The binder covers a helical face of its target, an HPF/RaiA family ribosome-associated protein from Aquimarina. Exposed tyrosine and methionine side chains lie toward one end of this surface, lysines and arginines toward the other, and loops border it.

Target: MEIIFEYHNARSNGYVSSMATKKLKRLIRKYPFIIKSYVFFKEELSLKEKGRGYICGIRLSSPGPLLYASSHNSDLLSALNETIKSLKTQLNKRKSLLHNG

Starting minibinder, 73 residues: QEIDLPPSDSPESKKAERAARKVISKLNREELEKVFEIASKEFKRLEDDDDSSDEEYLFYFLLVELAKQKLSQ

The binder's N-terminal loop and first helix meet target Y15, its third helix covers target S18 and M19, and its aspartates face target K22, K23, R26 and R29. All structures and binding changes here are predictions, not measurements. Each variant is made from the working design, the best so far, and replaces it only by improving on it. Swaps always name binder residues.

The first variant pairs Y57→F and F61→W in the third helix. Y57 hydrogen-bonds to target S18 and lies against M19 and K22; F61 covers target G14, Y15 and S18. The predicted effect is positive, and both swaps stay. The binder shifts and F57 also reaches target Y15, suggesting that nonpolar contact can make up for the lost hydroxyl.

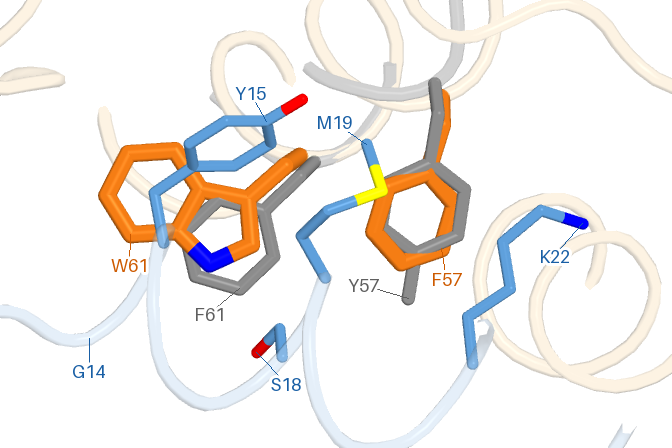
Y57→F and F61→W by target G14, Y15, S18, M19 and K22, with old side chains gray, new ones orange and the target blue. The close-ups each come from a single predicted structure, whose polar contacts are dashed; the text goes by what most predictions agree on, which may be fewer bonds.

Next come P6→F, P7→L and L58→N. P6 and L58 rest on target Y15, while P7 grazes target D75. The combination is computed to be strongly unfavorable. No reliable pose emerges, perhaps because the loop loses rigidity and the helix a hydrophobic contact.

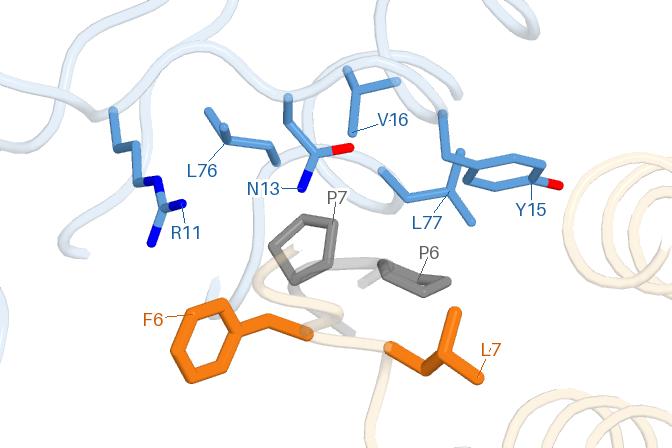
P6→F and P7→L, overlaid on the earlier pose near target R11, N13 and Y15.

Another variant combines P6→L and P7→L with D4→K and D48→E. D4 forms a salt bridge with target R11, and D48 with target K25 and R29. The predicted effect is negative. The leucines find target N13 and Y15 and E48 keeps both bridges, but K4 loses contact, plausibly repelled by the arginine.

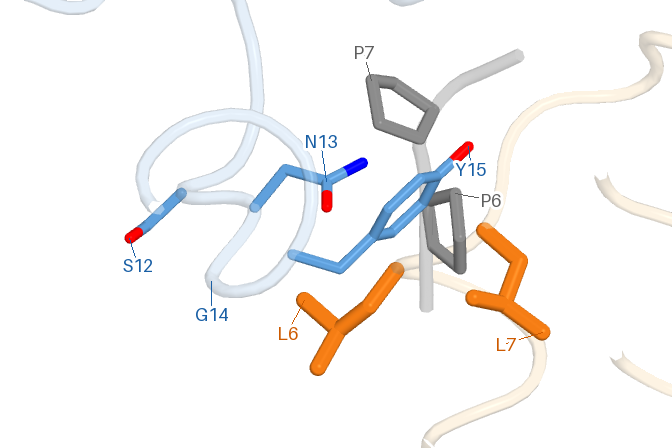
P6→L and P7→L near target N13 and Y15, with the old binder overlaid on the new pose.

P6→D replaces the proline on target Y15, while S13→I changes a first-helix residue now without a steady partner. The pair is computed to be favorable and joins the working design. In a shifted pose, D6 pairs with target R11 and I13 sits against Y15. Either match could explain the gain.

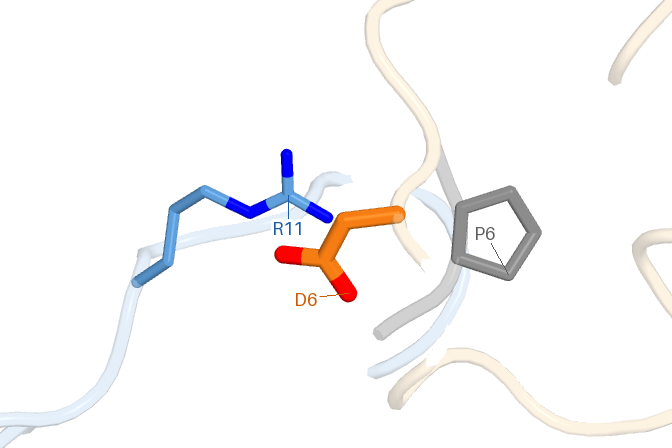
P6→D beside target R11, with the old binder overlaid on the new pose.

E12→V and E17→S remove two first-helix glutamates, one brushing target L77, the other without lasting contact. The predicted effect is positive, so both carry forward. The contacts are essentially unchanged and offer no explanation.

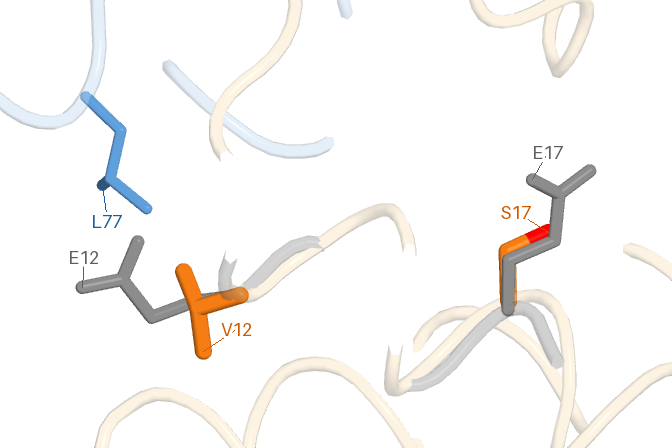
E12→V and E17→S, with target L77.

V12→A trims the side chain near target L77, and F57→W enlarges the ring on target S18, M19 and K22. This is computed to be highly unfavorable. A12 loses contact. W57 keeps its partners, but binder L46 and D49 lose their backbone hydrogen bonds to target K22, possibly disturbed by the larger ring.

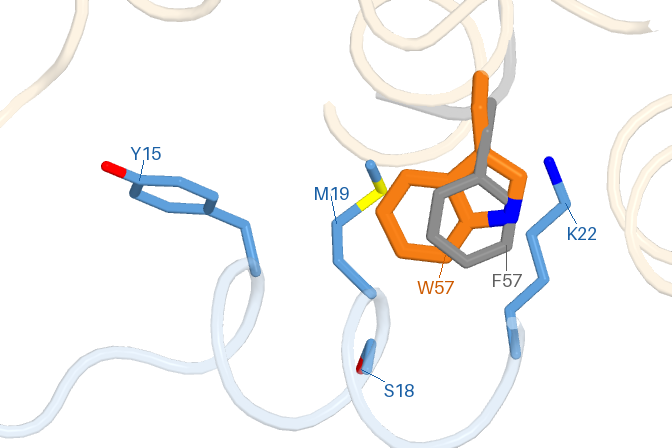
F57→W against target S18, M19 and K22.

I13→S and W61→F restore two starting residues. Both outgoing side chains touch target Y15, and W61 also covers G14 and now hydrogen-bonds to S18. The predicted effect is negative. F61 covers that patch without the hydrogen bond, and S13 still meets Y15, though presumably burying less of it.

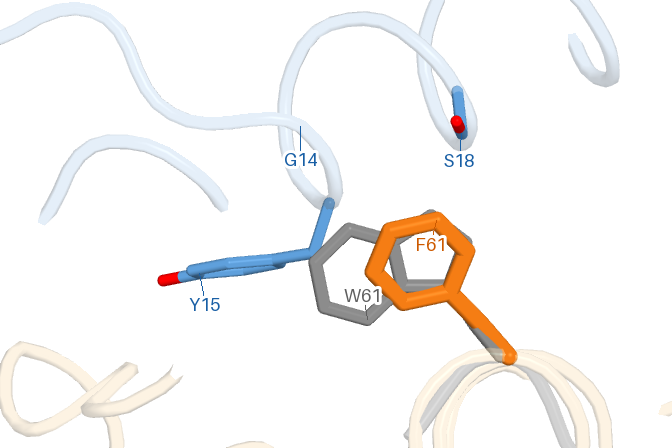
W61→F over target G14, Y15 and S18.

I13→S is then paired with D6→L, changing the residues on target Y15 and R11, respectively. Here the predicted effect is strongly negative. Both replacements only skim the target, so losing the salt bridge probably compounds weaker tyrosine packing.

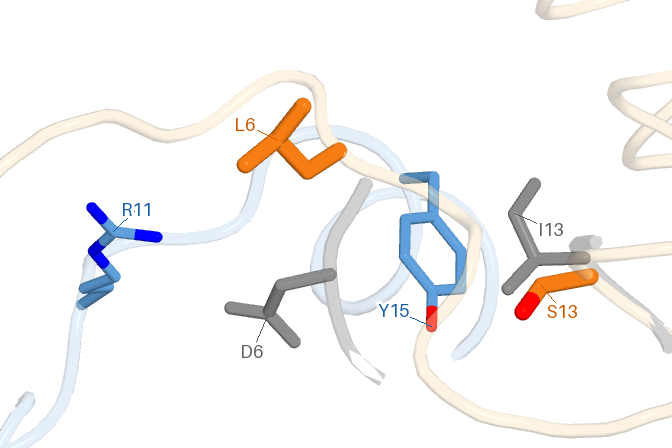
D6→L and I13→S near target R11 and Y15, with the old binder overlaid on the new pose.

D49→N neutralizes a loop residue whose backbone bonds to target K22, and L58→N replaces a leucine on target Y15 and M19. The pair is computed to be very unfavorable, with no dependable pose. Both variants containing N58 end this way, hinting that a polar amide suits this greasy patch poorly.

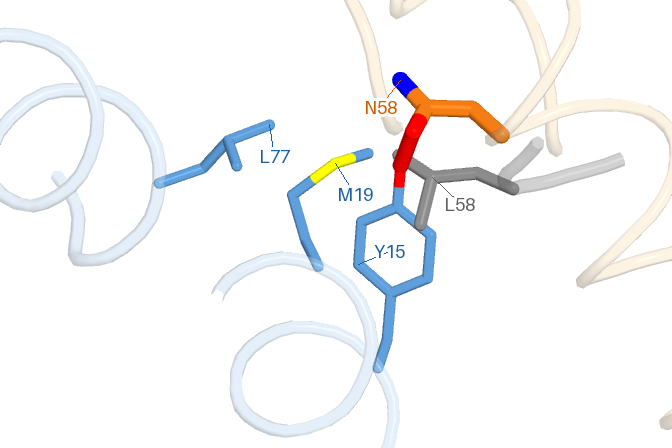
L58→N near target Y15, M19 and L77.

With P11→N and L46→D, the outgoing residues graze target D75 and make a backbone bond to target K22, respectively. The predicted effect is negative, even though D46 keeps that bond and adds a salt bridge. N11 loses contact, and removing proline or leucine may cost the binder stability.

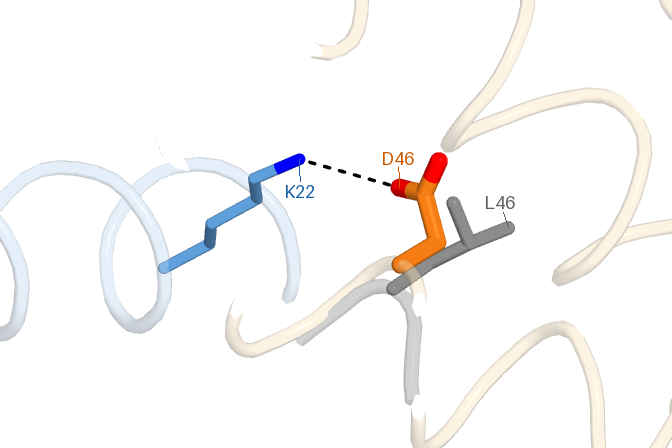
L46→D beside target K22.

E2→P, S8→G and S10→G alter the N-terminal loop. E2 brushes target N13, S8 hydrogen-bonds to target Y54, and S10 lies against target D75 and L77. The set is computed to be favorable and is kept. All three touch the target less, so any benefit may lie in loop shape.

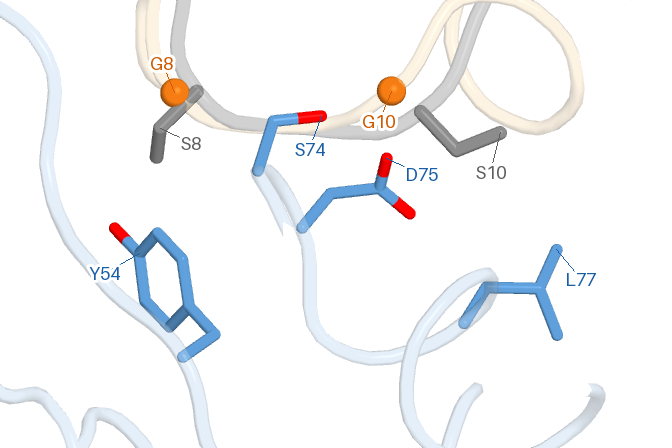
S8→G and S10→G near target Y54, S74, D75 and L77.

The following variant carries G8→A, L46→I, D50→A and F57→Y. G8 skims target Y54, L46 bonds to target K22, D50 engages target R26 and R29, and F57 covers target S18, M19 and K22. The predicted effect is sharply negative. A8 meets Y54 and Y57 hydrogen-bonds to S18, but I46 and A50 lose their polar links to the basic patch, which probably matter more.

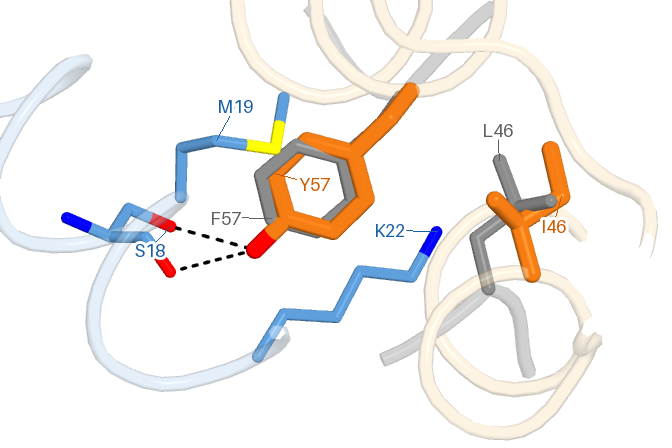
F57→Y and L46→I by target S18, M19 and K22.

I3→V, S52→D, W61→F and L62→G arrive together. I3 and L62 lack steady partners, S52 hydrogen-bonds to target K22, and W61 meets target G14, Y15 and S18. The result is computed to be favorable and becomes the working design. D52 forms a salt bridge with K22, F61 covers the same patch, and the N-terminal loop gains backbone bonds to target N13 and G14. No swap can take sole credit, but tryptophan appears dispensable.

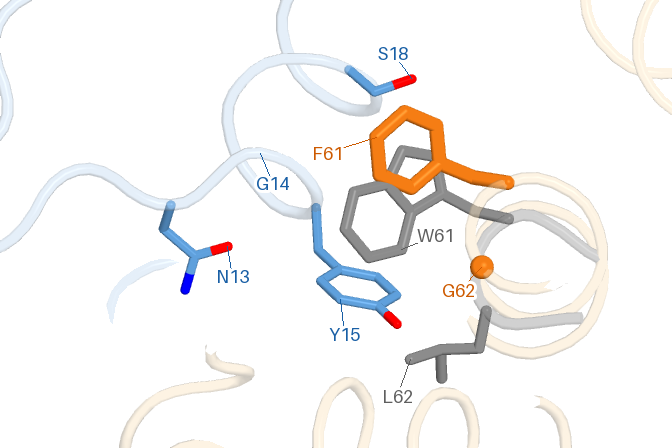
W61→F and L62→G near target N13, G14, Y15 and S18.

S17→M and L66→I flank target Y15, which S17 now hydrogen-bonds to and L66 just reaches. The predicted effect is strongly negative. M17 touches the ring without that bond, and the loop trades its new backbone bonds for others, suggesting crowding.

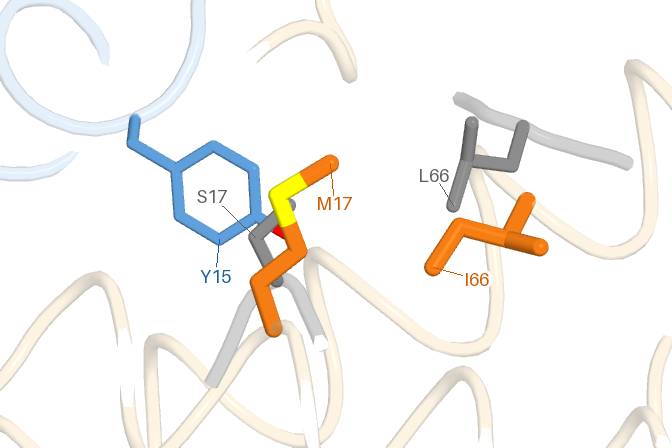
S17→M and L66→I around target Y15.

P11→E changes the proline grazing target D75, and F57→I removes the ring on target S18, M19 and K22. This is computed to be markedly unfavorable. E11 has no lasting contact and I57 misses S18, perhaps because a short, branched side chain cannot span the site.

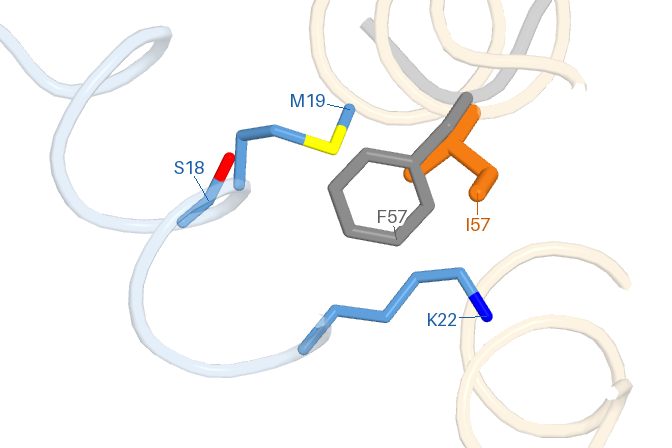
F57→I against target S18, M19 and K22.

D9→N neutralizes a residue bonded to target Y54 and close to the like-charged target E43, while E47→D shortens one brushing target K22. The predicted effect is about neutral, so the working design stands. N9 adds a hydrogen bond to the backbone of target S74 and D47 pairs with target K25, with no evident net benefit.

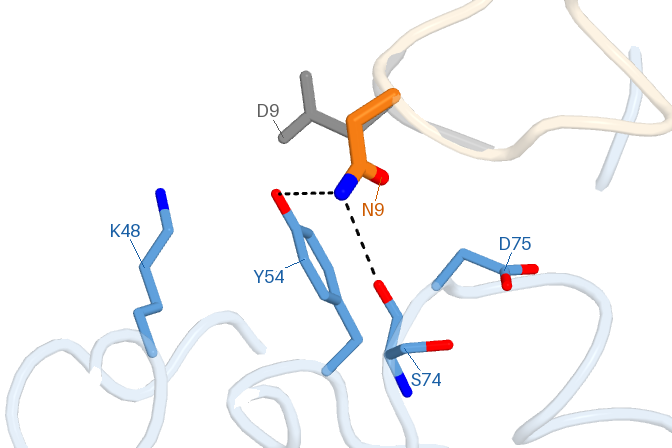
D9→N among target K48, Y54, S74 and D75.

D6→Q, D49→W, D50→K and G62→R change residues touching, in order, target R11, K22, the R26/R29 pair and, lightly, Y15. The predicted effect is heavily negative, and no convincing pose forms. Removing three acids and adding two bases likely spoils the match to this positive surface.

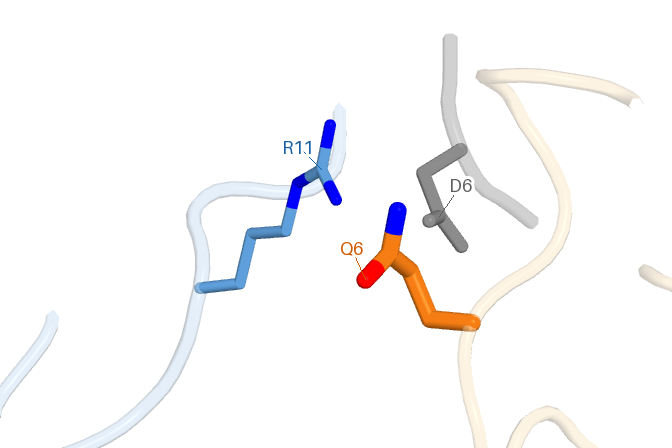
D6→Q, overlaid on the earlier pose beside target R11.

The overall best is the variant that adds I3→V, S52→D, W61→F and L62→G. It has a confidently modelled interface and is predicted to be far better than the start.

Final design: QPVDLDPGDGPVIKKASRAARKVISKLNREELEKVFEIASKEFKRLEDDDDDSDEEFLFYFGLVELAKQKLSQ

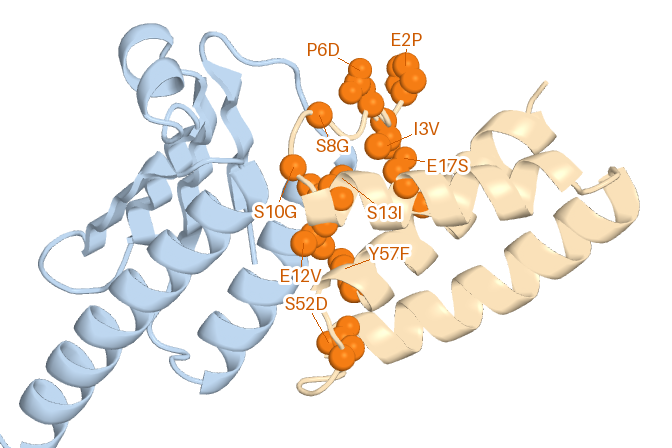
The final complex, target pale blue and binder pale orange, with side chains that differ from the start as orange spheres.

For this target, the predictions favor a hydrophobic center between acidic flanks, though the grouped swaps leave individual contributions uncertain. Target Y15, S18 and M19 are best covered by binder I13, F57, L58 and an aromatic at 61, with a small hydrogen-bonding S17 beside the tyrosine. On one flank, binder D4 and D6 pair with target R11. On the other, binder D48, D50, D52 and D54 meet target K22, K23, R26 and R29, supported by backbone bonds from L46 and D49.

The predictions argue against polar side chains at binder positions 13 and 58, bulk at 17, replacing the phenylalanine at 57 or the proline at 11, and stripping or reversing the charges that face the target's arginines.